# Pairing Two Helices with a Mixed Protein Surface

How can a small helical protein hold a surface that is greasy in one place and charged in another? That is the problem posed by this site on RlpA, a probable endolytic peptidoglycan transglycosylase from Actinomycetota. A loop offers a proline beside a phenylalanine, nearby strands offer a lysine and exposed backbone, and an arginine adds a second positive charge. The binder must match each patch without leaving charges unpaired or forcing in too much bulk.

Target sequence: MGLPPGFASTGVTFEGVASWYGPGFEGNLTANGEIFDPSKFTAASKELPFGTWLYVEFQGRGVIVRINDRGPYADGRVIDLSQAAAEAIGMSGVGWVTIEILVKT

Starting binder sequence: RLPRLVDLFTDDEIVELVFADDPAFERRLEEIVRARVGDEEAFRRHLATVRGVFTNLREFYQEAAKRQSREAQRPQVIKDAKTAFELLQPAVD

Backbone model:
């Protein structure tokens, strides 16, 4: 199972609890000033650099997202996925994910 | 003893590399890494890793520069680069 063209694995992975967001945030600016669009594959992180590409896997299904926002601020969560990204991997509510840091080639 | 990624670039070099045009970026990046990582295998691993970090940052922050000045973005650019270097240190160990 390879990554799509244009991405390379860094080999750096981590895991944790993910949640998702979308309702109530449509059209708001993200922390870096982009317009939040819940139909795009994006994510929020307290610490990951803006522009970071991630492969996020939940129960055998994966999606590639780009960090463009800050949060989550809830206890113990490592990432908030856009609505579209969560739907693509079948995650409803919260879920335990594995995350690999990618670089664009 | 090889330098850690977070110590490889000064703050000014980070900002320079994020906003340089493509030819200047490629030339300058290789120049800095070659000067500071002497072992050829380590040089290649380090260069590949930091090129990826900067490629991600450049894509994001050059687009963001259409809405916020480079001066306004400087603190976040530097913080993000250092965070990326810390996260990706295992890729060069």
């Amino acid at each position: 199972m390879g990554l799509p063209p244009g991405f390379a694995s860094t080999g750096v992975t981590f895991e944790g609890v993910a949640s998702w967001y979308g309702p109530g945030f449509e059209g708001n600016l993200t922390a870096n000033g982009e317009i939040f669009d819940p139909s795009k594959f994006t994510a929020a992180s307290k610490e990951l650099p803006f522009g970071t590409w991630l492969y996020v896997e939940f129960q055998g299904r994966g999606v590639i997202v780009r960090i463009n926002d800050r949060g989550p601020y809830a206890d113990g969560r490592v990432i908030d996925l856009s609505q579209a990204a969560a739907e693509a991997i079948g995650m409803s509510g919260v879920g335990w994910v594995t995350i690999e840091i990618l670089v664009k080639t | 003893r090889l330098p850690r990624l977070v110590d490889l670039f000064t703050d000014d070099e980070i900002v320079e590399l994020v906003f340089a045009d493509d030819p200047a970026f490629e030339r300058r990046l290789e120049e800095i890494v070659r000067a500071r990582v002497g072992d050829e295998e380590a040089f290649r691993r380090h260069l590949a890793t930091v090129r990826g970090v900067f490629t991600n940052l450049r894509e994001f922050y050059q687009e963001a520069a259409k809405r916020q000045s480079r001066e306004a973005q400087r603190p976040q650019v530097i913080k993000d680069a250092k965070t990326a270097f810390e996260l990706l240190q295992p890729a060069v160990d």

The structures and the effects on binding described here are computed, plausible estimates from a prediction model; none has been measured.

In the starting model, binder helices 3 and 4 face the target. On helix 3, E59 pairs with target K104 and hydrogen-bonds to target W53, while F60 covers target F50 and its neighbors. On helix 4, D80 forms a salt bridge with target R70, and L87 and L88 rest against target I101. This is the first parent sequence.

## 1. T55→I with A91→L

**Problem.** One replacement is on helix 3 and the other on helix 4. Would the T55→I, A91→L mutant be a stronger or a weaker candidate for binding the target?

**Solution.** Neither; it is predicted to be about equivalent, so the parent sequence stays. I55 keeps T55's packing against target K104. L91 packs on target T10, which A91 only grazes. The extra contact brings no clear predicted gain, and the contacts don't say why.

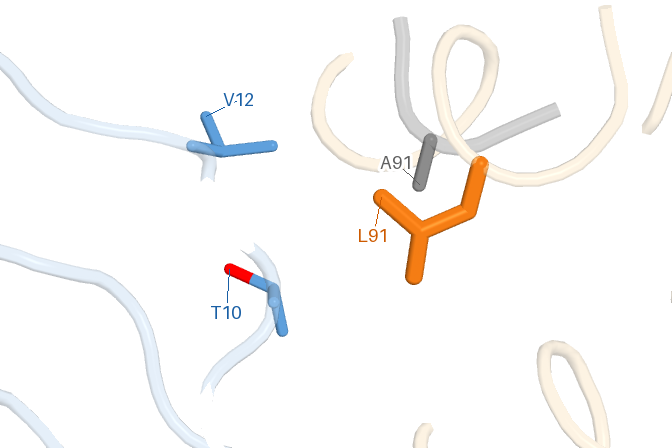
Close-up of A91→L near target T10 and V12, with the old side chain gray, the new one orange and the target blue. Each close-up shows one of several predicted models, with close polar atoms joined by dashes; the text counts only contacts that most of the models share.

## 2. N56→S, A84→F and A91→L

**Problem.** S56 is on helix 3; F84 and L91 are on helix 4. Does this triple replacement impair binding?

**Solution.** No, it is predicted to improve binding, and all three replacements enter the parent sequence. N56 gives up hydrogen bonds to the backbone of target L102 and K104, and S56 makes only light contact there. F84 gains packing on target P49 and T52, and L91 packs on T10. The added nonpolar surface may outweigh the lost hydrogen bonds, but the three effects can't be separated.

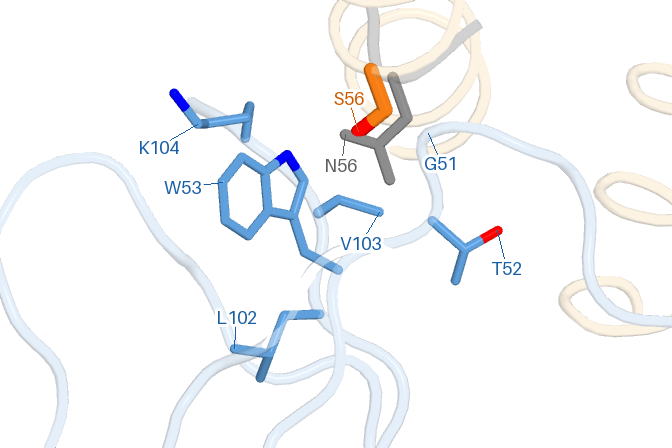
Close-up of N56→S with target G51, T52, W53, L102, V103 and K104.

## 3. Y61→R

**Problem.** A single replacement on helix 3 exchanges an aromatic ring for a long, positively charged chain. Is there any binding benefit from Y61→R?

**Solution.** None; it is a large predicted liability, and the parent sequence stays. Y61 packs on target F50, whereas the model can't place R61 reliably. With no other change present, the loss belongs to this replacement. A likely reason is that arginine doesn't replace the aromatic surface that tyrosine offers F50.

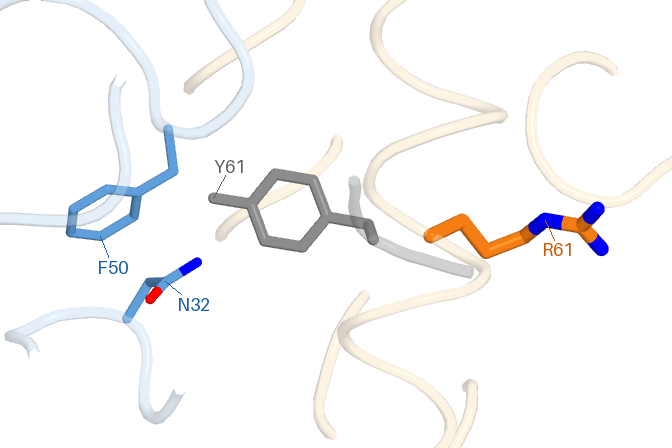
Close-up of Y61→R with target N32 and F50.

## 4. Y61→I with L87→M

**Problem.** Isoleucine replaces the helix 3 tyrosine, and methionine replaces a helix 4 leucine. How does this mutant bind compared with the parent sequence?

**Solution.** Far more weakly, by prediction, so neither replacement is kept. In the parent, Y61 packs on target F50 and L87 on target I101; neither new side chain has a dependable position. Isoleucine is greasy but not aromatic, which may matter beside F50. The pair doesn't reveal how much of the loss comes from L87→M.

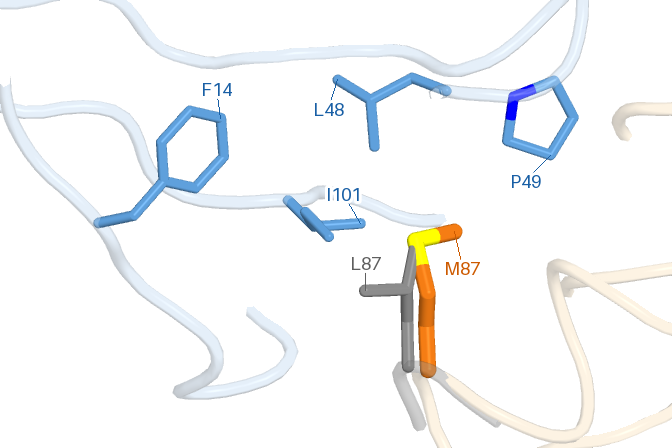
Close-up of L87→M with target F14, L48, P49 and I101.

## 5. S56→P with L87→Q

**Problem.** Proline enters helix 3 while glutamine enters helix 4. Would this mutant be a stronger or a weaker candidate?

**Solution.** Much weaker, it seems from the model, and the parent sequence stands. S56 lightly touches target G51, W53, V103 and K104, and L87 packs on I101. The model settles on no trustworthy placement for either replacement. Proline lacks the backbone N–H that a helix normally uses, so it may disturb helix 3, though L87→Q could share the blame.

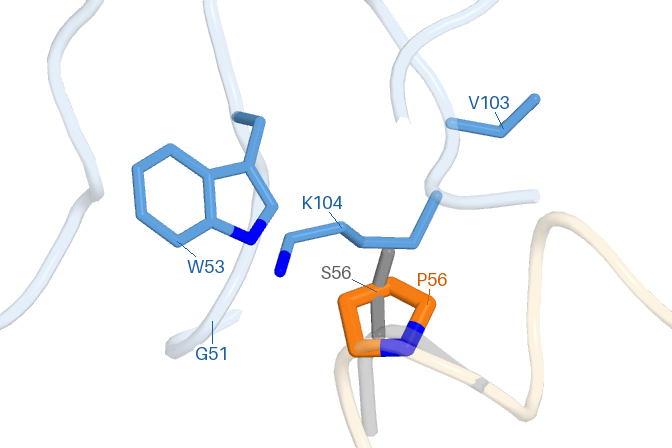
Close-up of S56→P, laid onto the earlier design's pose, with target G51, W53, V103 and K104.

## 6. F60→A

**Problem.** This lone replacement on helix 3 removes a whole aromatic ring. Does F60→A impair binding?

**Solution.** No, binding is predicted to improve, and A60 joins the parent sequence. F60 packs on target N32, F50, G51, R66 and N68; A60 keeps only F50. Contact count alone would suggest the opposite result. Perhaps the large ring is a poor fit here and a small side chain lets the surfaces settle better.

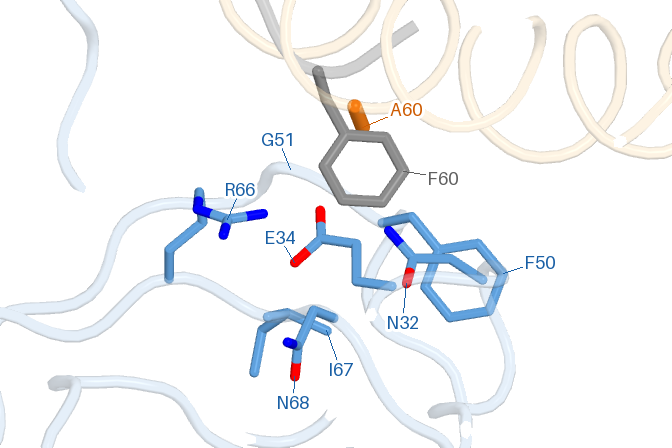
Close-up of F60→A with target N32, E34, F50, G51, R66, I67 and N68.

## 7. S56→G with L87→F

**Problem.** Helix 3 loses a small polar side chain, and helix 4 gains an aromatic one. Is there any binding benefit from the pair?

**Solution.** None; the predicted loss is large, and the parent sequence is retained. S56 hydrogen-bonds to the backbone of target G51, a bond that glycine, with no side chain, can't make. F87 packs on target L48 and I101, more firmly than L87 does. A60 also gains a backbone hydrogen bond to N32, while T55 loses its packing on K104. The missing serine hydroxyl may contribute, but the pair leaves this open.

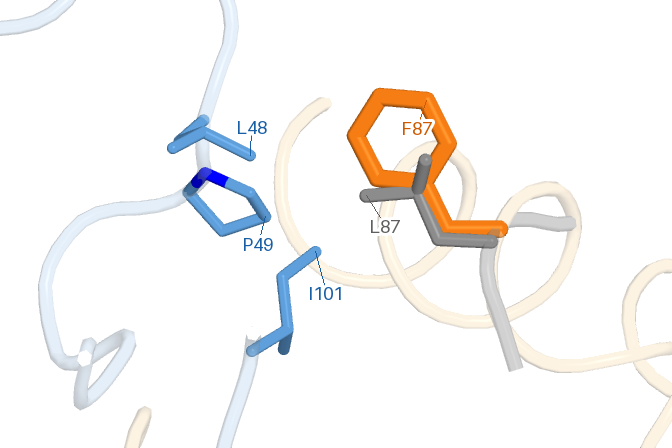
Close-up of L87→F with target L48, P49 and I101.

## 8. P23→A with T55→I

**Problem.** P23 is on helix 2, and T55 is on helix 3. How does the double mutant bind compared with the parent sequence?

**Solution.** More tightly, by prediction, so both replacements are carried forward. Position 23 has no steady target contact before or after. I55 packs on target K104, just as T55 does. The listed contacts therefore don't explain the gain, and it can't be assigned to either replacement.

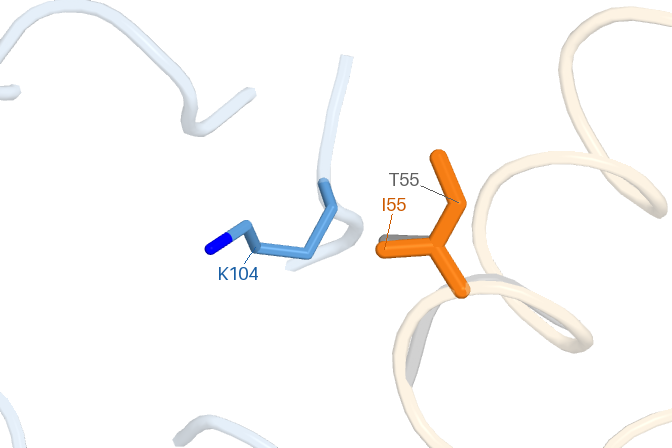
Close-up of T55→I with target K104.

## 9. A64→Y with F84→K

**Problem.** Helix 3 receives a bulky ring, while helix 4 trades a ring for a positive charge. Would this mutant be a stronger or a weaker candidate?

**Solution.** Far weaker, the model suggests, and the parent sequence remains. A64 just brushes target N32, while F84 packs on target P49 and T52. Neither new side chain can be located with confidence. Lysine is a poor substitute for phenylalanine's nonpolar surface, which may be part of the trouble; the effect of A64→Y is not isolated.

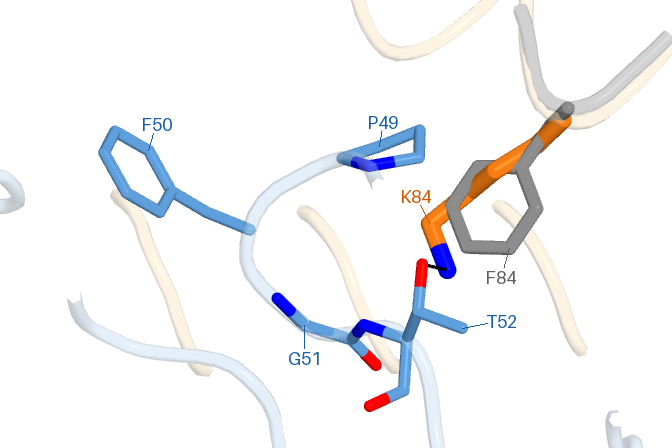
Close-up of F84→K with target P49, F50, G51 and T52.

## 10. E41→A, R70→P and V77→L

**Problem.** Position 41 is on helix 3; binder positions 70 and 77 are on helix 4. Does this triple replacement impair binding?

**Solution.** No; predicted binding is left essentially intact, though without a gain, so the parent sequence doesn't change. None of the three positions steadily contacts the target, before or after. That fits the small effect, although opposing effects could also cancel.

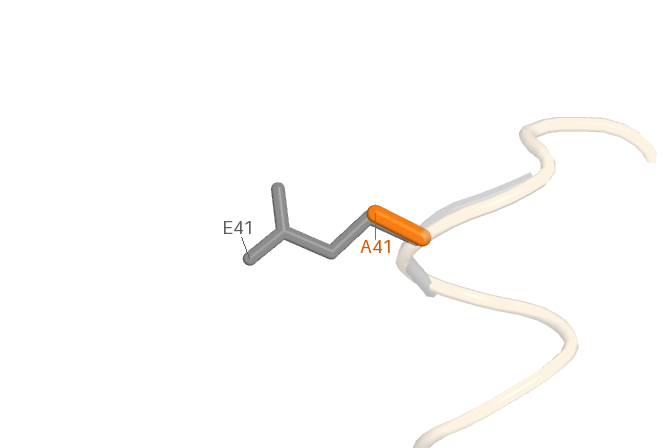
Close-up of E41→A, with no target residue near enough to be drawn.

## 11. S56→F, A64→H, D80→V and L87→V

**Problem.** Two replacements fall on helix 3 and two on helix 4. Is there any binding benefit from the set?

**Solution.** None; a severe loss is predicted, and all four are set aside. The parent has S56 bonded to the backbone of G51, D80 paired with target R70, and L87 packed on I101, with A64 only skimming N32. None of the new side chains has a reliable position. Uncharged valine can't keep D80's salt bridge, one plausible contributor among four.

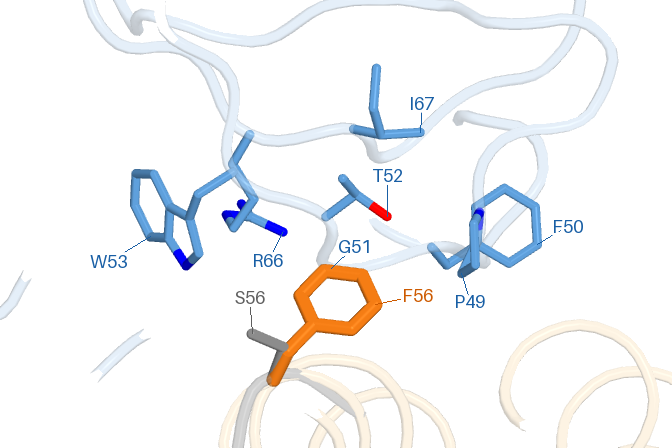
Close-up of S56→F, laid onto the earlier design's pose, with target P49, F50, G51, T52, W53, R66 and I67.

## 12. Y61→L with F84→L

**Problem.** Leucine replaces an aromatic residue on each of helices 3 and 4. How does this mutant bind compared with the parent sequence?

**Solution.** Much more weakly, according to the prediction, so the parent sequence stays. Y61's packing on F50 disappears, and L84 keeps P49 but not T52. Q76 also loses F50, D80 its hydrogen bond to F50's backbone, and R67 its bond to G33's backbone. New hydrogen bonds from R51 to T105's backbone and between the backbones of A65 and G33 don't compensate. Losing both aromatic rings may be costly, but their shares are unknown.

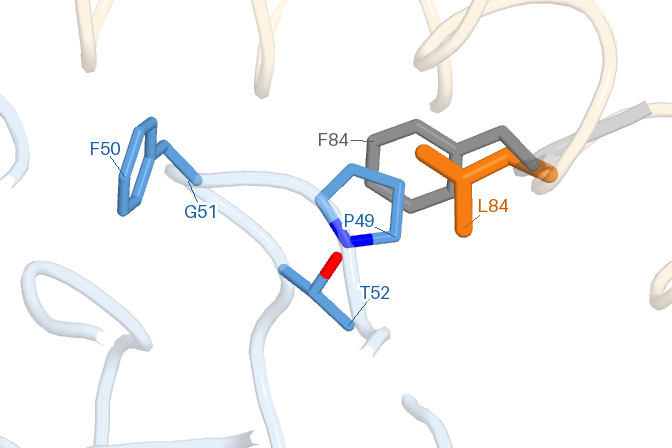
Close-up of F84→L with target P49, F50, G51 and T52.

## 13. F9→L with Q76→P

**Problem.** F9 is in a binder loop, and Q76 is on helix 4. Would the double mutant be a stronger or a weaker candidate?

**Solution.** Far weaker, as modelled, and neither replacement is adopted. F9 has no steady target contact, while Q76 packs on target F50. Both new residues lack a dependable placement. Proline may interrupt helix 4's backbone hydrogen bonding, but F9→L remains a possible contributor.

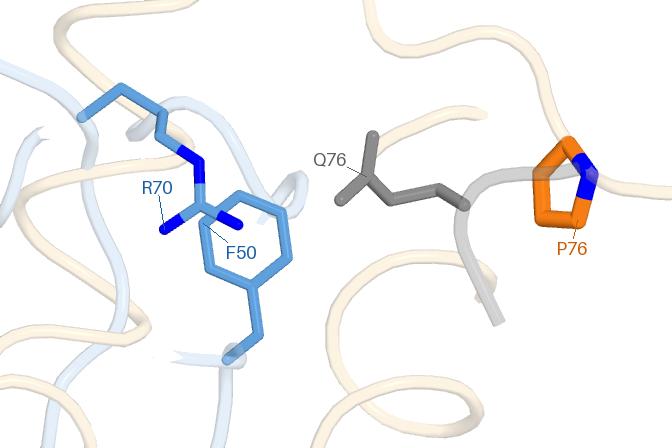
Close-up of Q76→P, laid onto the earlier design's pose, with target F50 and R70.

## 14. I55→E with L91→H

**Problem.** An acidic residue enters helix 3, and histidine enters helix 4. Does the pair impair binding?

**Solution.** Yes, a large impairment is predicted, and the parent sequence is kept. I55 packs on K104, but E55 makes no steady contact, despite its opposite charge. H91 still packs on T10 and adds a hydrogen bond to its backbone. Elsewhere, A60 and A64 gain contacts with N32 and G33, while E59 loses its hydrogen bond to W53. Lost packing at position 55 may matter, but the pair doesn't prove it.

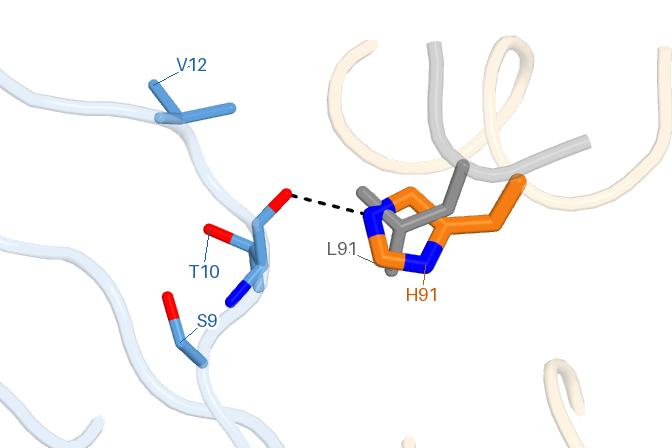
Close-up of L91→H with target S9, T10 and V12.

## 15. Y61→F, D80→E, T83→R and F84→M

**Problem.** One replacement is on helix 3 and three are on helix 4. Is there any binding benefit from these closely related or longer side chains?

**Solution.** None; the set is a predicted liability, plain rather than extreme, and the parent sequence holds. F61 loses Y61's steady contact with F50, and A60 loses F50 too. E80 preserves the salt bridge with target R70, and M84 still packs on P49 and T52. R83 bonds to E47's backbone but sits near R70. That like-charge repulsion may hurt, though four changes are mixed together.

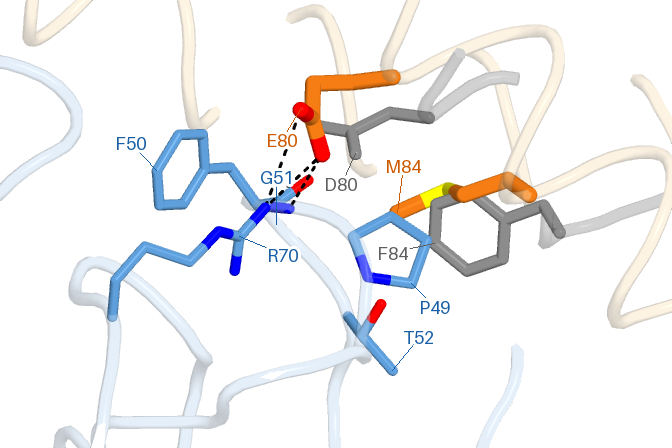
Close-up of D80→E and F84→M with target P49, F50, G51, T52 and R70.

## 16. D80→Y

**Problem.** A single replacement on helix 4 exchanges a small acid for a large aromatic residue. How does this mutant bind compared with the parent sequence?

**Solution.** Far more weakly, by prediction, so D80 stays in the parent sequence. D80 packs on P49, hydrogen-bonds to F50's backbone and forms a salt bridge with target R70. Y80 has no position the model can support. Here the loss does belong to one replacement, and the missing negative charge is a likely reason.

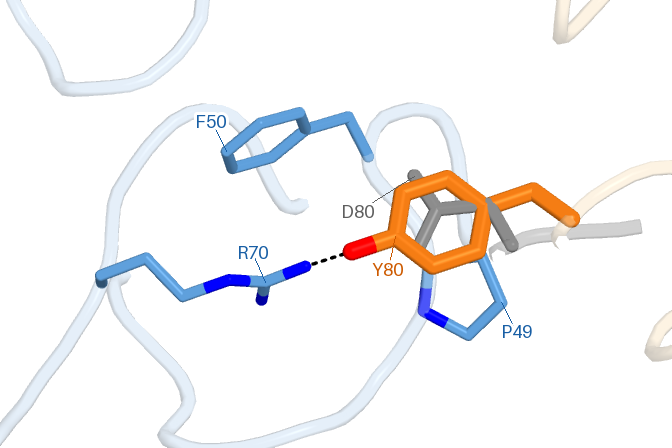
Close-up of D80→Y with target P49, F50 and R70.

## 17. Y61→W, F84→Y and L87→I

**Problem.** Helix 3 exchanges one aromatic residue for another; helix 4 does the same and also swaps leucine for isoleucine. Would this mutant be a stronger or a weaker candidate?

**Solution.** Much weaker, it seems from the prediction, and the parent sequence is unchanged. Yet W61 still packs on F50, Y84 on P49 and T52, and I87 on I101, with V12 added. These contacts don't explain the loss. Keeping the same neighbors evidently doesn't guarantee an equally good predicted fit.

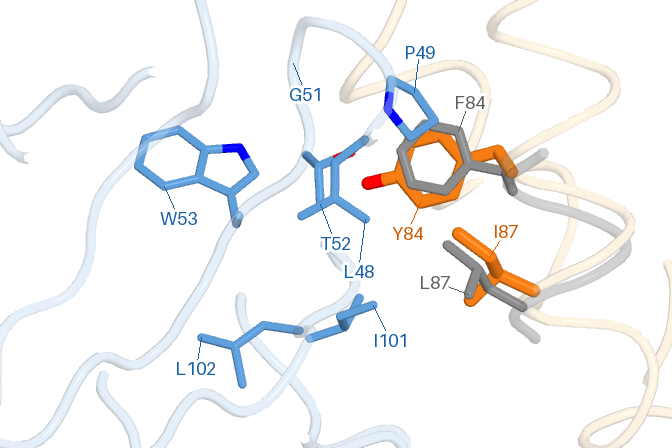
Close-up of F84→Y and L87→I with target L48, P49, G51, T52, W53, I101 and L102.

## 18. R1→P, L29→A, V77→L and E86→R

**Problem.** These replacements fall in a loop, on helix 2 and, for the last two, on helix 4. Does the set impair binding?

**Solution.** No, it is predicted to improve binding, and all four replacements enter the parent sequence. None of these positions has a steady target contact before or after. The interface contacts therefore offer no explanation, and no single replacement can take the credit.

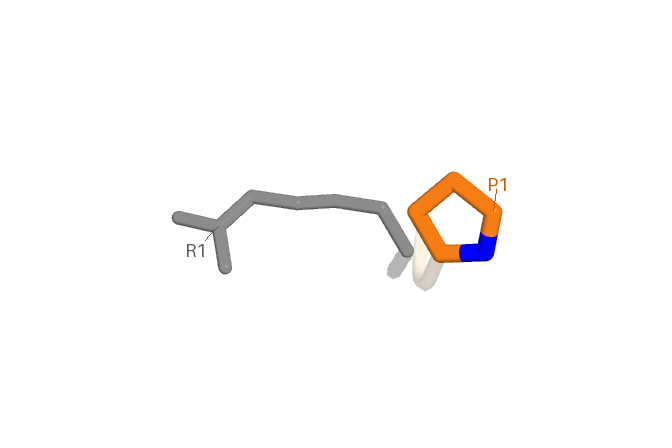
Close-up of R1→P, with no target residue near enough to be drawn.

## The final design

This last mutant is the overall best, with a large predicted improvement over the starting binder.

Final binder sequence: PLPRLVDLFTDDEIVELVFADDAAFERRAEEIVRARVGDEEAFRRHLATVRGVFISLREAYQEAAKRQSREAQRPQLIKDAKTFFRLLQPLVD

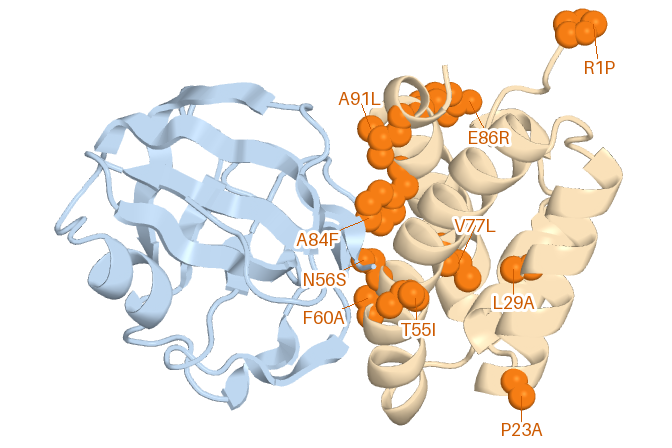
The whole final complex, with the target pale blue, the binder pale orange and the side chains that differ from the start shown as orange spheres.

## What this target wants from a binder

The predictions favor tyrosine at binder position 61, against target F50. Arginine fails there on its own, and isoleucine, leucine, phenylalanine and tryptophan all appear in losing sets. Position 80 favors aspartate, facing target R70: tyrosine alone is very costly, and valine and even glutamate occur in weaker combinations.

Small residues suit two helix 3 positions. Alanine at 60 is a clear predicted gain over phenylalanine. Serine at 56 arrives in a winning set, while proline, glycine and phenylalanine there accompany large losses. Alanine at 64 also looks safer than tyrosine or histidine, though neither was tried alone.

For nonpolar contact, the model favors phenylalanine at 84 beside P49 and T52, leucine at 91 beside T10, and isoleucine at 55 along K104. Leucine at 87 is best left alone, since all five alternatives sit in losing sets. These lessons are tentative because the edits came in groups.

Avoid proline at 56 and 76, and be wary of adding positive charge near target R70. Positions away from the interface tolerate change and may even help, but their contacts don't reveal how.